Interviewer: The target is an EthD domain-containing protein, with the sequence: MANPNIKGPGMLYVTSRIAQKDIMTEEVFMKWYDEDHIAEIIETDGISDAYRYIDEDKNASKPYLAFYPMPDIAFTQGPEFKKIRVKSDLLPGSGLCFDLADFDVRYYGLTEKEGNRKGPAAGLVTAGIEPAAGTTDDAVEKWYKTEHLENISKLPGYQRSTFYKLLYARTNAQSRALKGLPTTEEPAPEPPTLQAIHEFDRVVKIEELKEMKETKKAREILGNAEQTEFCVFRLIKAHGEKKFFD

The starting minibinder is: MESLEEIRKRVYRIYVELSAEILKGNAGSPRAKALRAALSEAFETYDLAFFGYYQGADDPRLVV

Predicted starting complex, target first:
Amino acid sequence: MANPNIKGPGMLYVTSRIAQKDIMTEEVFMKWYDEDHIAEIIETDGISDAYRYIDEDKNASKPYLAFYPMPDIAFTQGPEFKKIRVKSDLLPGSGLCFDLADFDVRYYGLTEKEGNRKGPAAGLVTAGIEPAAGTTDDAVEKWYKTEHLENISKLPGYQRSTFYKLLYARTNAQSRALKGLPTTEEPAPEPPTLQAIHEFDRVVKIEELKEMKETKKAREILGNAEQTEFCVFRLIKAHGEKKFFD
Amino acid sequence: MESLEEIRKRVYRIYVELSAEILKGNAGSPRAKALRAALSEAFETYDLAFFGYYQGADDPRLVV
């Protein structure tokens, strides 16, 4: 039975790494993602565009990003979403993506959108924050929307910001468990509740972000946060209508 | 009755405690074992709260 409270604009936000590098190359992984999996997804009634990015940090544990904006996240609760395949003849070995790559999947609800896109962004700056136990979501969001957004929006090439709250997340191990498959005993990572995506017409250098994270207010909010996650991404490929909430 | 946000925060707290035990070198301890069981039960609750009840053996949403 679908959850009636899961509705409104949102996205599926997926990070991954290739886990079986001896049998799956990056070329094969990207071909499957682009030509089979995403191709199937964007043919649905609920998802009309998709984006693949790569983390600029060479030490990123899960450097591949794929995300799927949706006018209504309720689509993820319906039968058409659940029919999307996770096995493919394009994949080696078992053909099951969960055997070959480690996927961390997040469902986000869109909370705010500011600024104007001009096509798919060449680069993203993302910020994830889990507020301190004594700090409200509102306090962190106020800092985002005042000081931090002002500083981000002054960087050359800035286009637009979108803001989200986490609805649900699962690791690759949890996805395997849902399939009735053997799972790892590693703890399930929990991503931050608050997420922001900042779109640019270029790839931002991480050094450009340093001073804005070191202001007095930033140190207070970020220094007390239970978790922070700051990433810079470069566009690999955009798919479909490419509206991204436009 | 526990909201989706309350369930998520509870899952988060268990994960943090389990991770702390692992970093101390206690991954195989009785406490770590209890925390893994609690995490599994909390995540099952989270799954049901987000997806609702599902029909059949393999009806969860697994899109990547």

All structures and outcomes here are computed predictions, plausible but unconfirmed by measurement.

What does L4A do?

Designer: L4, in the binder's first helix, only grazes target I6 and L167. The candidate ranks worse than the start, which remains the running best. The alanine version has no reliable placement on the target, a change that such light contacts hardly explain.

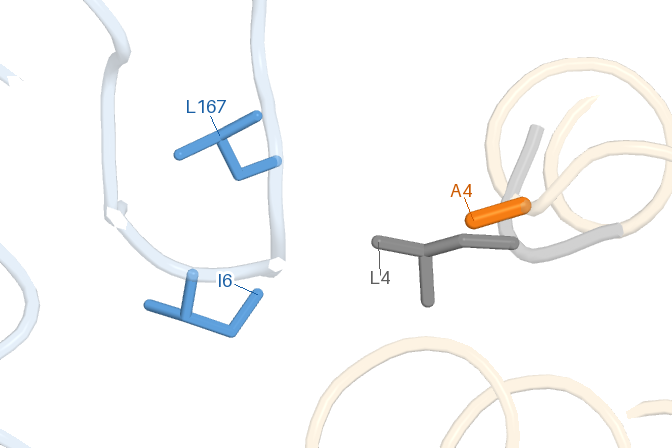
L4A beside target I6 and L167, with the old side chain gray, the new one orange and target residues blue. Dashes in these pictures mark polar contacts in a single prediction; a bond that most other predictions lack is treated as absent in the text.

Interviewer: What about L62I, in the binder's C-terminal loop?

Designer: L62 lies against target F98, R170, S175, L178 and K179. Isoleucine is superior by the score, so L62I enters the running best. It keeps only F98 and R170, while binder Y53 gains contact with target K82 and the first helix loses some contacts. Branching nearer the backbone may help arrange the loop.

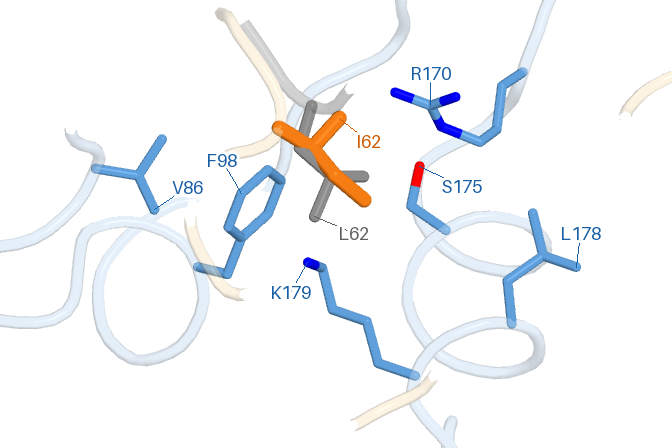
L62I among target V86, F98, R170, S175, L178 and K179.

Interviewer: And V16H, in the first helix?

Designer: V16 has no consistent partner on the target. This candidate ranks far better, and V16H is carried forward with L62I. Histidine rests on target P187 and hydrogen-bonds to the backbone of A188, while binder K9 regains a salt bridge to target E130. A flat ring with polar nitrogens probably suits this proline-rich loop, which offers both nonpolar surface and free backbone groups.

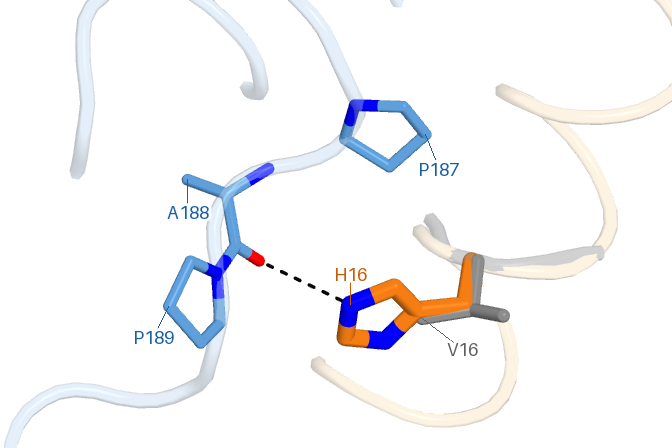
V16H beside target P187, A188 and P189.

Interviewer: How does F43Y fare in the second helix?

Designer: F43 sits against target R170, Q174 and L178. By the score, tyrosine is far inferior to the running best. It trades that packing for a hydrogen bond to target E190, the binder shifts, and binder K9 loses its salt bridge to E190. The added hydroxyl needs a polar partner, which may pull the ring out of place.

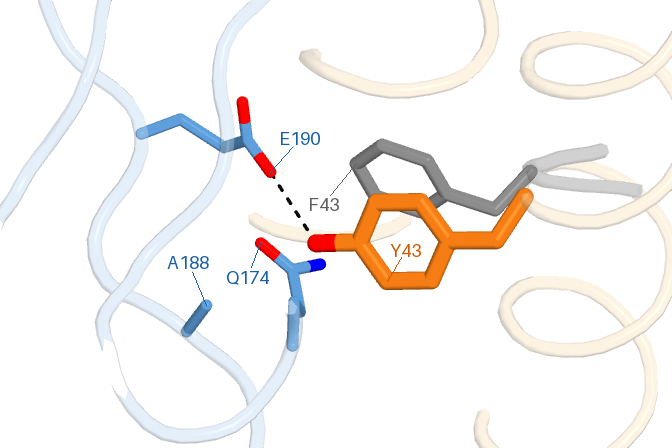
F43Y with target Q174, A188 and E190.

Interviewer: What happens with F50L?

Designer: F50, also in the second helix, nestles among target I6, T76, Y107, L167 and Y168, and its backbone hydrogen-bonds to Q77. The mutation ranks far worse. No dependable bound arrangement emerges. Leucine is hydrophobic too, but probably cannot cover this partly aromatic patch as a broad ring does.

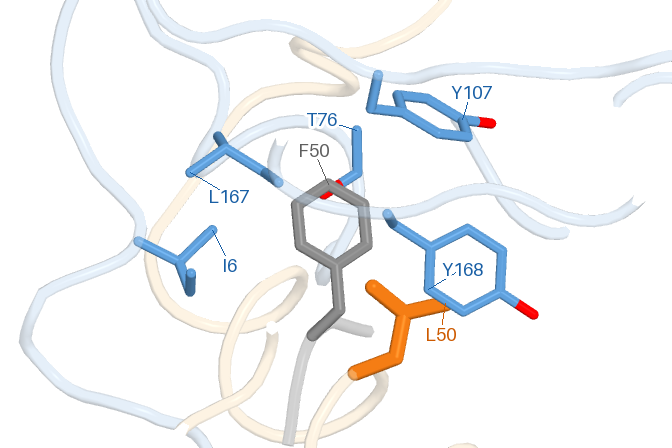
F50L among target I6, T76, Y107, L167 and Y168.

Interviewer: And R8F, back in the first helix?

Designer: R8 touches target L166, forms a salt bridge with E190 and hydrogen-bonds to T193. Phenylalanine is far inferior by the score, and the binder's placement becomes uncertain. The likely reason is that a nonpolar ring can supply neither the charge pairing nor the hydrogen bond.

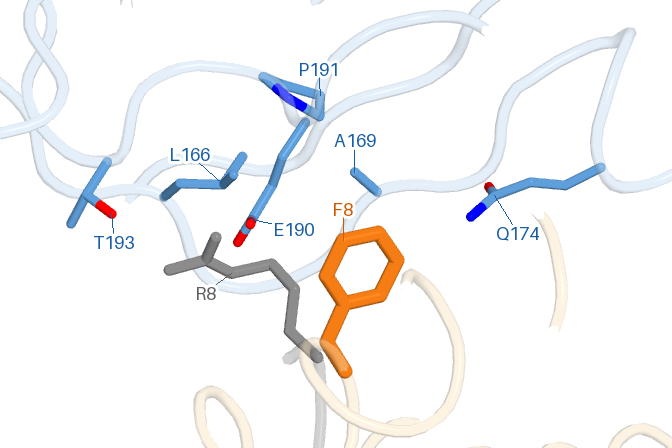
R8F near target L166, E190, P191 and T193.

Interviewer: What does Y12L do, one helical turn along?

Designer: Y12 leans on target Q174, E190 and P191. The candidate ranks worse than the running best. Leucine retains only E190, and binder R8 swaps its hydrogen bond to target T193 for one to the backbone of P191. The smaller side chain seems to span less of this surface.

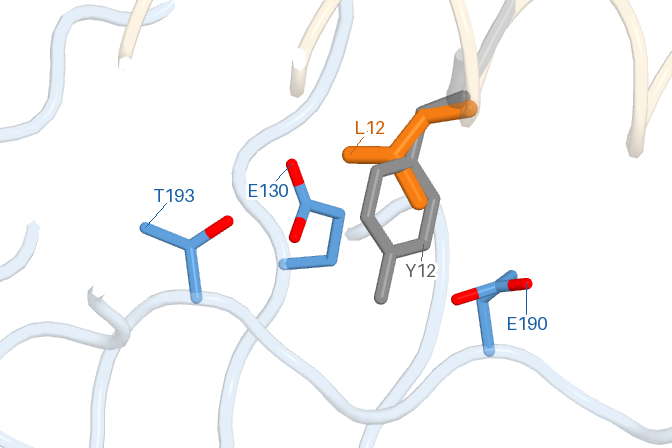
Y12L with target E130, E190 and T193.

Interviewer: How about S19F?

Designer: S19, in the first helix, contacts target P187. With phenylalanine, the design ranks far worse. The ring still meets P187 but adds no partner, and other contacts along the helix disappear, including binder Y15 with target A177. Its bulk may disturb how the helix sits.

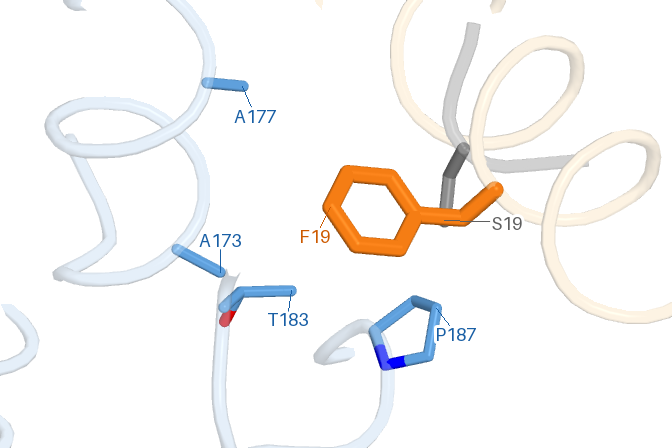
S19F near target A173, A177, T183 and P187.

Interviewer: What comes of F51H?

Designer: F51, in the second helix, presses on target T76, Y107 and Y168. The score marks this candidate as far inferior, and it has no trustworthy position on the target. Histidine keeps a ring, but is probably too polar or too small for the patch shared with binder F50.

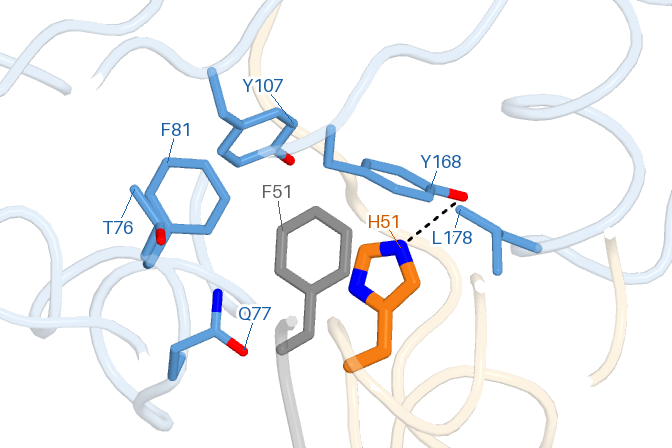
F51H among target T76, Q77, F81, Y107, Y168 and L178.

Interviewer: And I22S, in the first helix?

Designer: I22 just brushes target L181, P182 and T183. Serine ranks far worse. It makes no lasting target contact, and binder R8 switches its salt bridge from target E190 to E130. The faint original contacts explain little; isoleucine may help support the binder's own fold.

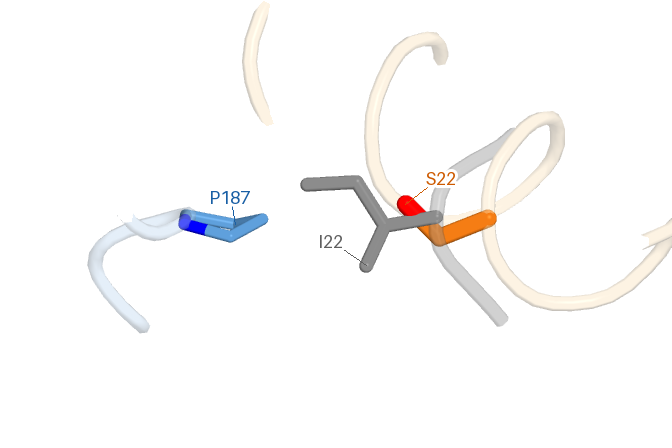
I22S beside target P187.

Interviewer: What about I22Y at the same position?

Designer: It replaces the same isoleucine at the edge of target L181, P182 and T183. It too is far inferior to the running best by the score. Tyrosine reaches target P187, but binder K9 loses target E190 and binder Y12 loses target Q174. Together, these mutations suggest a preference for a medium-sized aliphatic side chain.

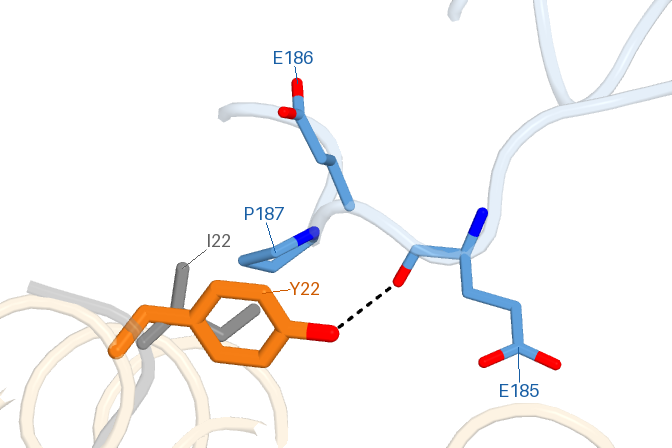
I22Y with target E185, E186 and P187.

Interviewer: How does L48R turn out?

Designer: L48, in the second helix, has only a glancing contact with target M1. The candidate ranks far worse. Arginine finds no regular target partner, the binder moves, and the first helix's salt bridges rearrange. The effect is presumably indirect, perhaps through the binder's internal packing.

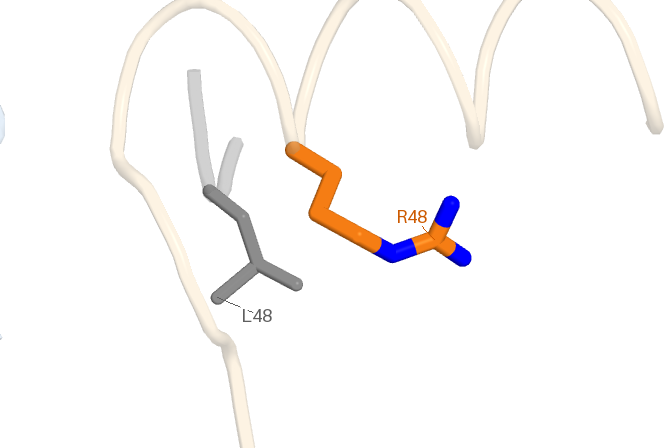
L48R, with no target residue near enough to be drawn.

Interviewer: And L39Y, in the same helix?

Designer: L39 rests against target L178. By the score, the mutation is far inferior. Tyrosine leaves L178 for target P187 and hydrogen-bonds to Q174 and the backbone of A188, with the binder repositioned. Those new bonds may not repay the disruption of a simple leucine-to-leucine fit.

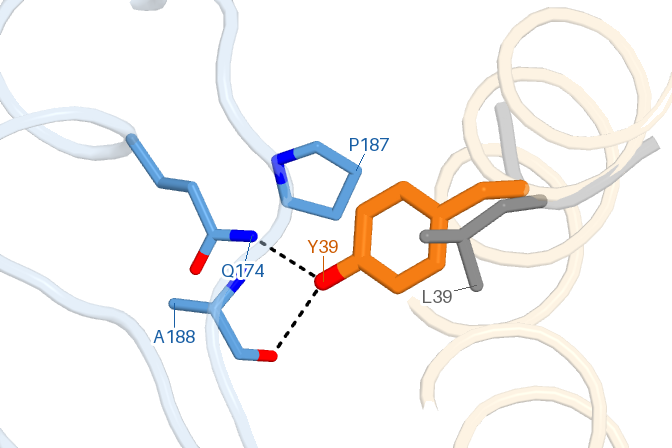
L39Y near target Q174, P187 and A188.

Interviewer: What does L18K do?

Designer: L18, in the first helix, contacts target A177. Lysine ranks far worse, leaving no convincing bound arrangement. Alanine's methyl group offers nothing to balance a charge, so this spot probably calls for a nonpolar side chain.

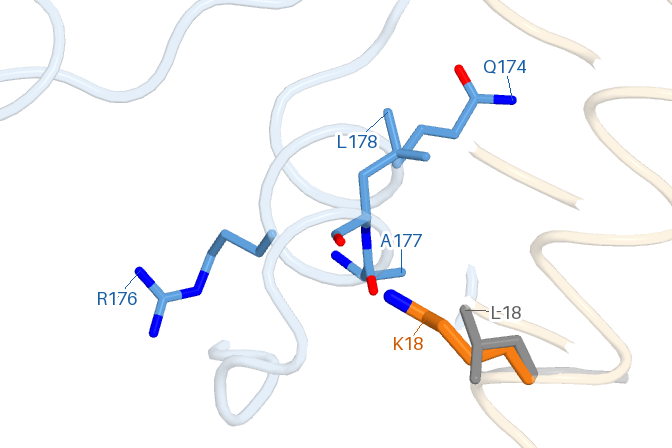
L18K beside target Q174, R176, A177 and L178.

Interviewer: How about P60F, in the C-terminal loop?

Designer: P60 skims target F98 and R170. The candidate ranks better, and P60F joins the running best. Phenylalanine itself only grazes target V86 and F98, so its contacts do not explain the gain. Removing proline's constraint may let the loop settle differently, as binder D59 now meets F98.

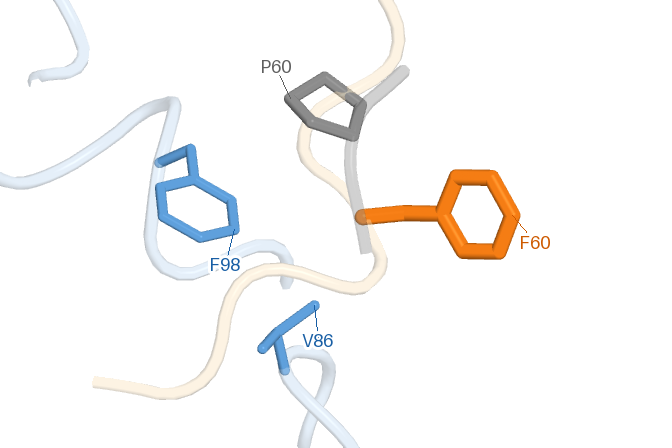
P60F with target V86 and F98.

Interviewer: And I62Y, in that loop?

Designer: I62 now lies against target F98, V105 and R170. Tyrosine ranks about level, so the running best keeps isoleucine. The new side chain both contacts and hydrogen-bonds to target Y168 and R170, giving up F98 and V105. The gains and losses may roughly cancel.

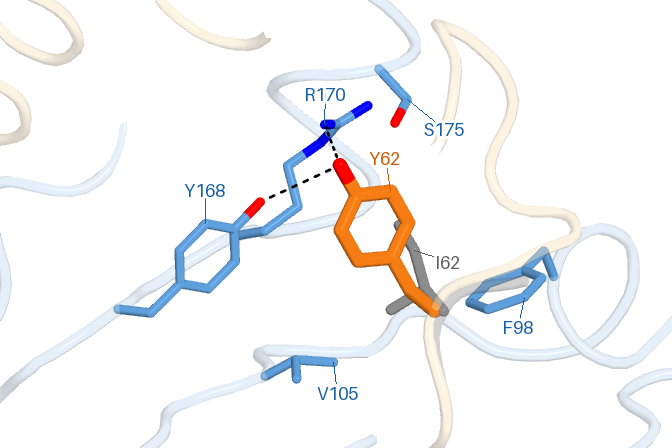
I62Y among target F98, V105, Y168, R170 and S175.

Interviewer: Which design is best overall?

Designer: The one carrying L62I, V16H and P60F, which ranks far better than the start and has a confidently predicted interface. Its sequence is: MESLEEIRKRVYRIYHELSAEILKGNAGSPRAKALRAALSEAFETYDLAFFGYYQGADDFRIVV

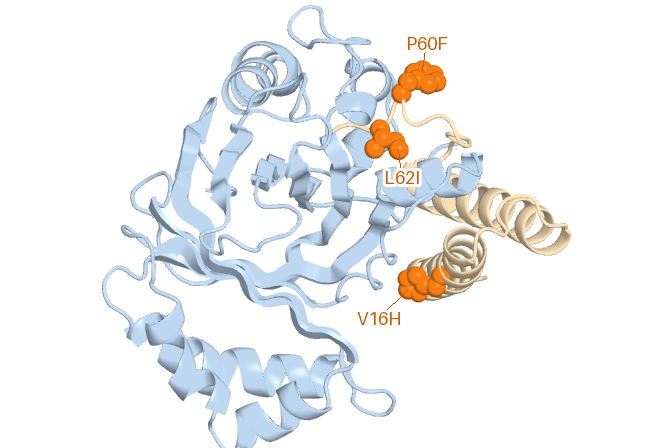
The whole final complex, with the target pale blue, the binder pale orange and the side chains changed by V16H, P60F and L62I as orange spheres.

Interviewer: What does this target want from a binder?

Designer: Along the first helix, the predictions favor positive charges at binder positions 8 and 9, facing target E190 and E130. They favor tyrosine at 12 and histidine at 16 against the target's proline-rich loop, with a small residue at 19 and aliphatic ones at 18 and 22.

In the second helix, they favor binder L39 and F43 against target L178, and the nonpolar rings of binder F50 and F51 on target T76, Y107 and Y168. In the binder's tail, they prefer phenylalanine to proline at 60 and accept isoleucine or tyrosine at 62. Binder V63 and V64 lie among largely hydrophobic target residues, including F81, W32 and F103, although no mutation tests them.

The predictions argue against extra bulk at binder positions 19, 22 and 39, a hydroxyl at 43, smaller side chains at 12, 50 and 51, and positive charge at 18 or 48. They also favor keeping binder L4, I22 and L48, since a residue with little target contact is not necessarily free to change.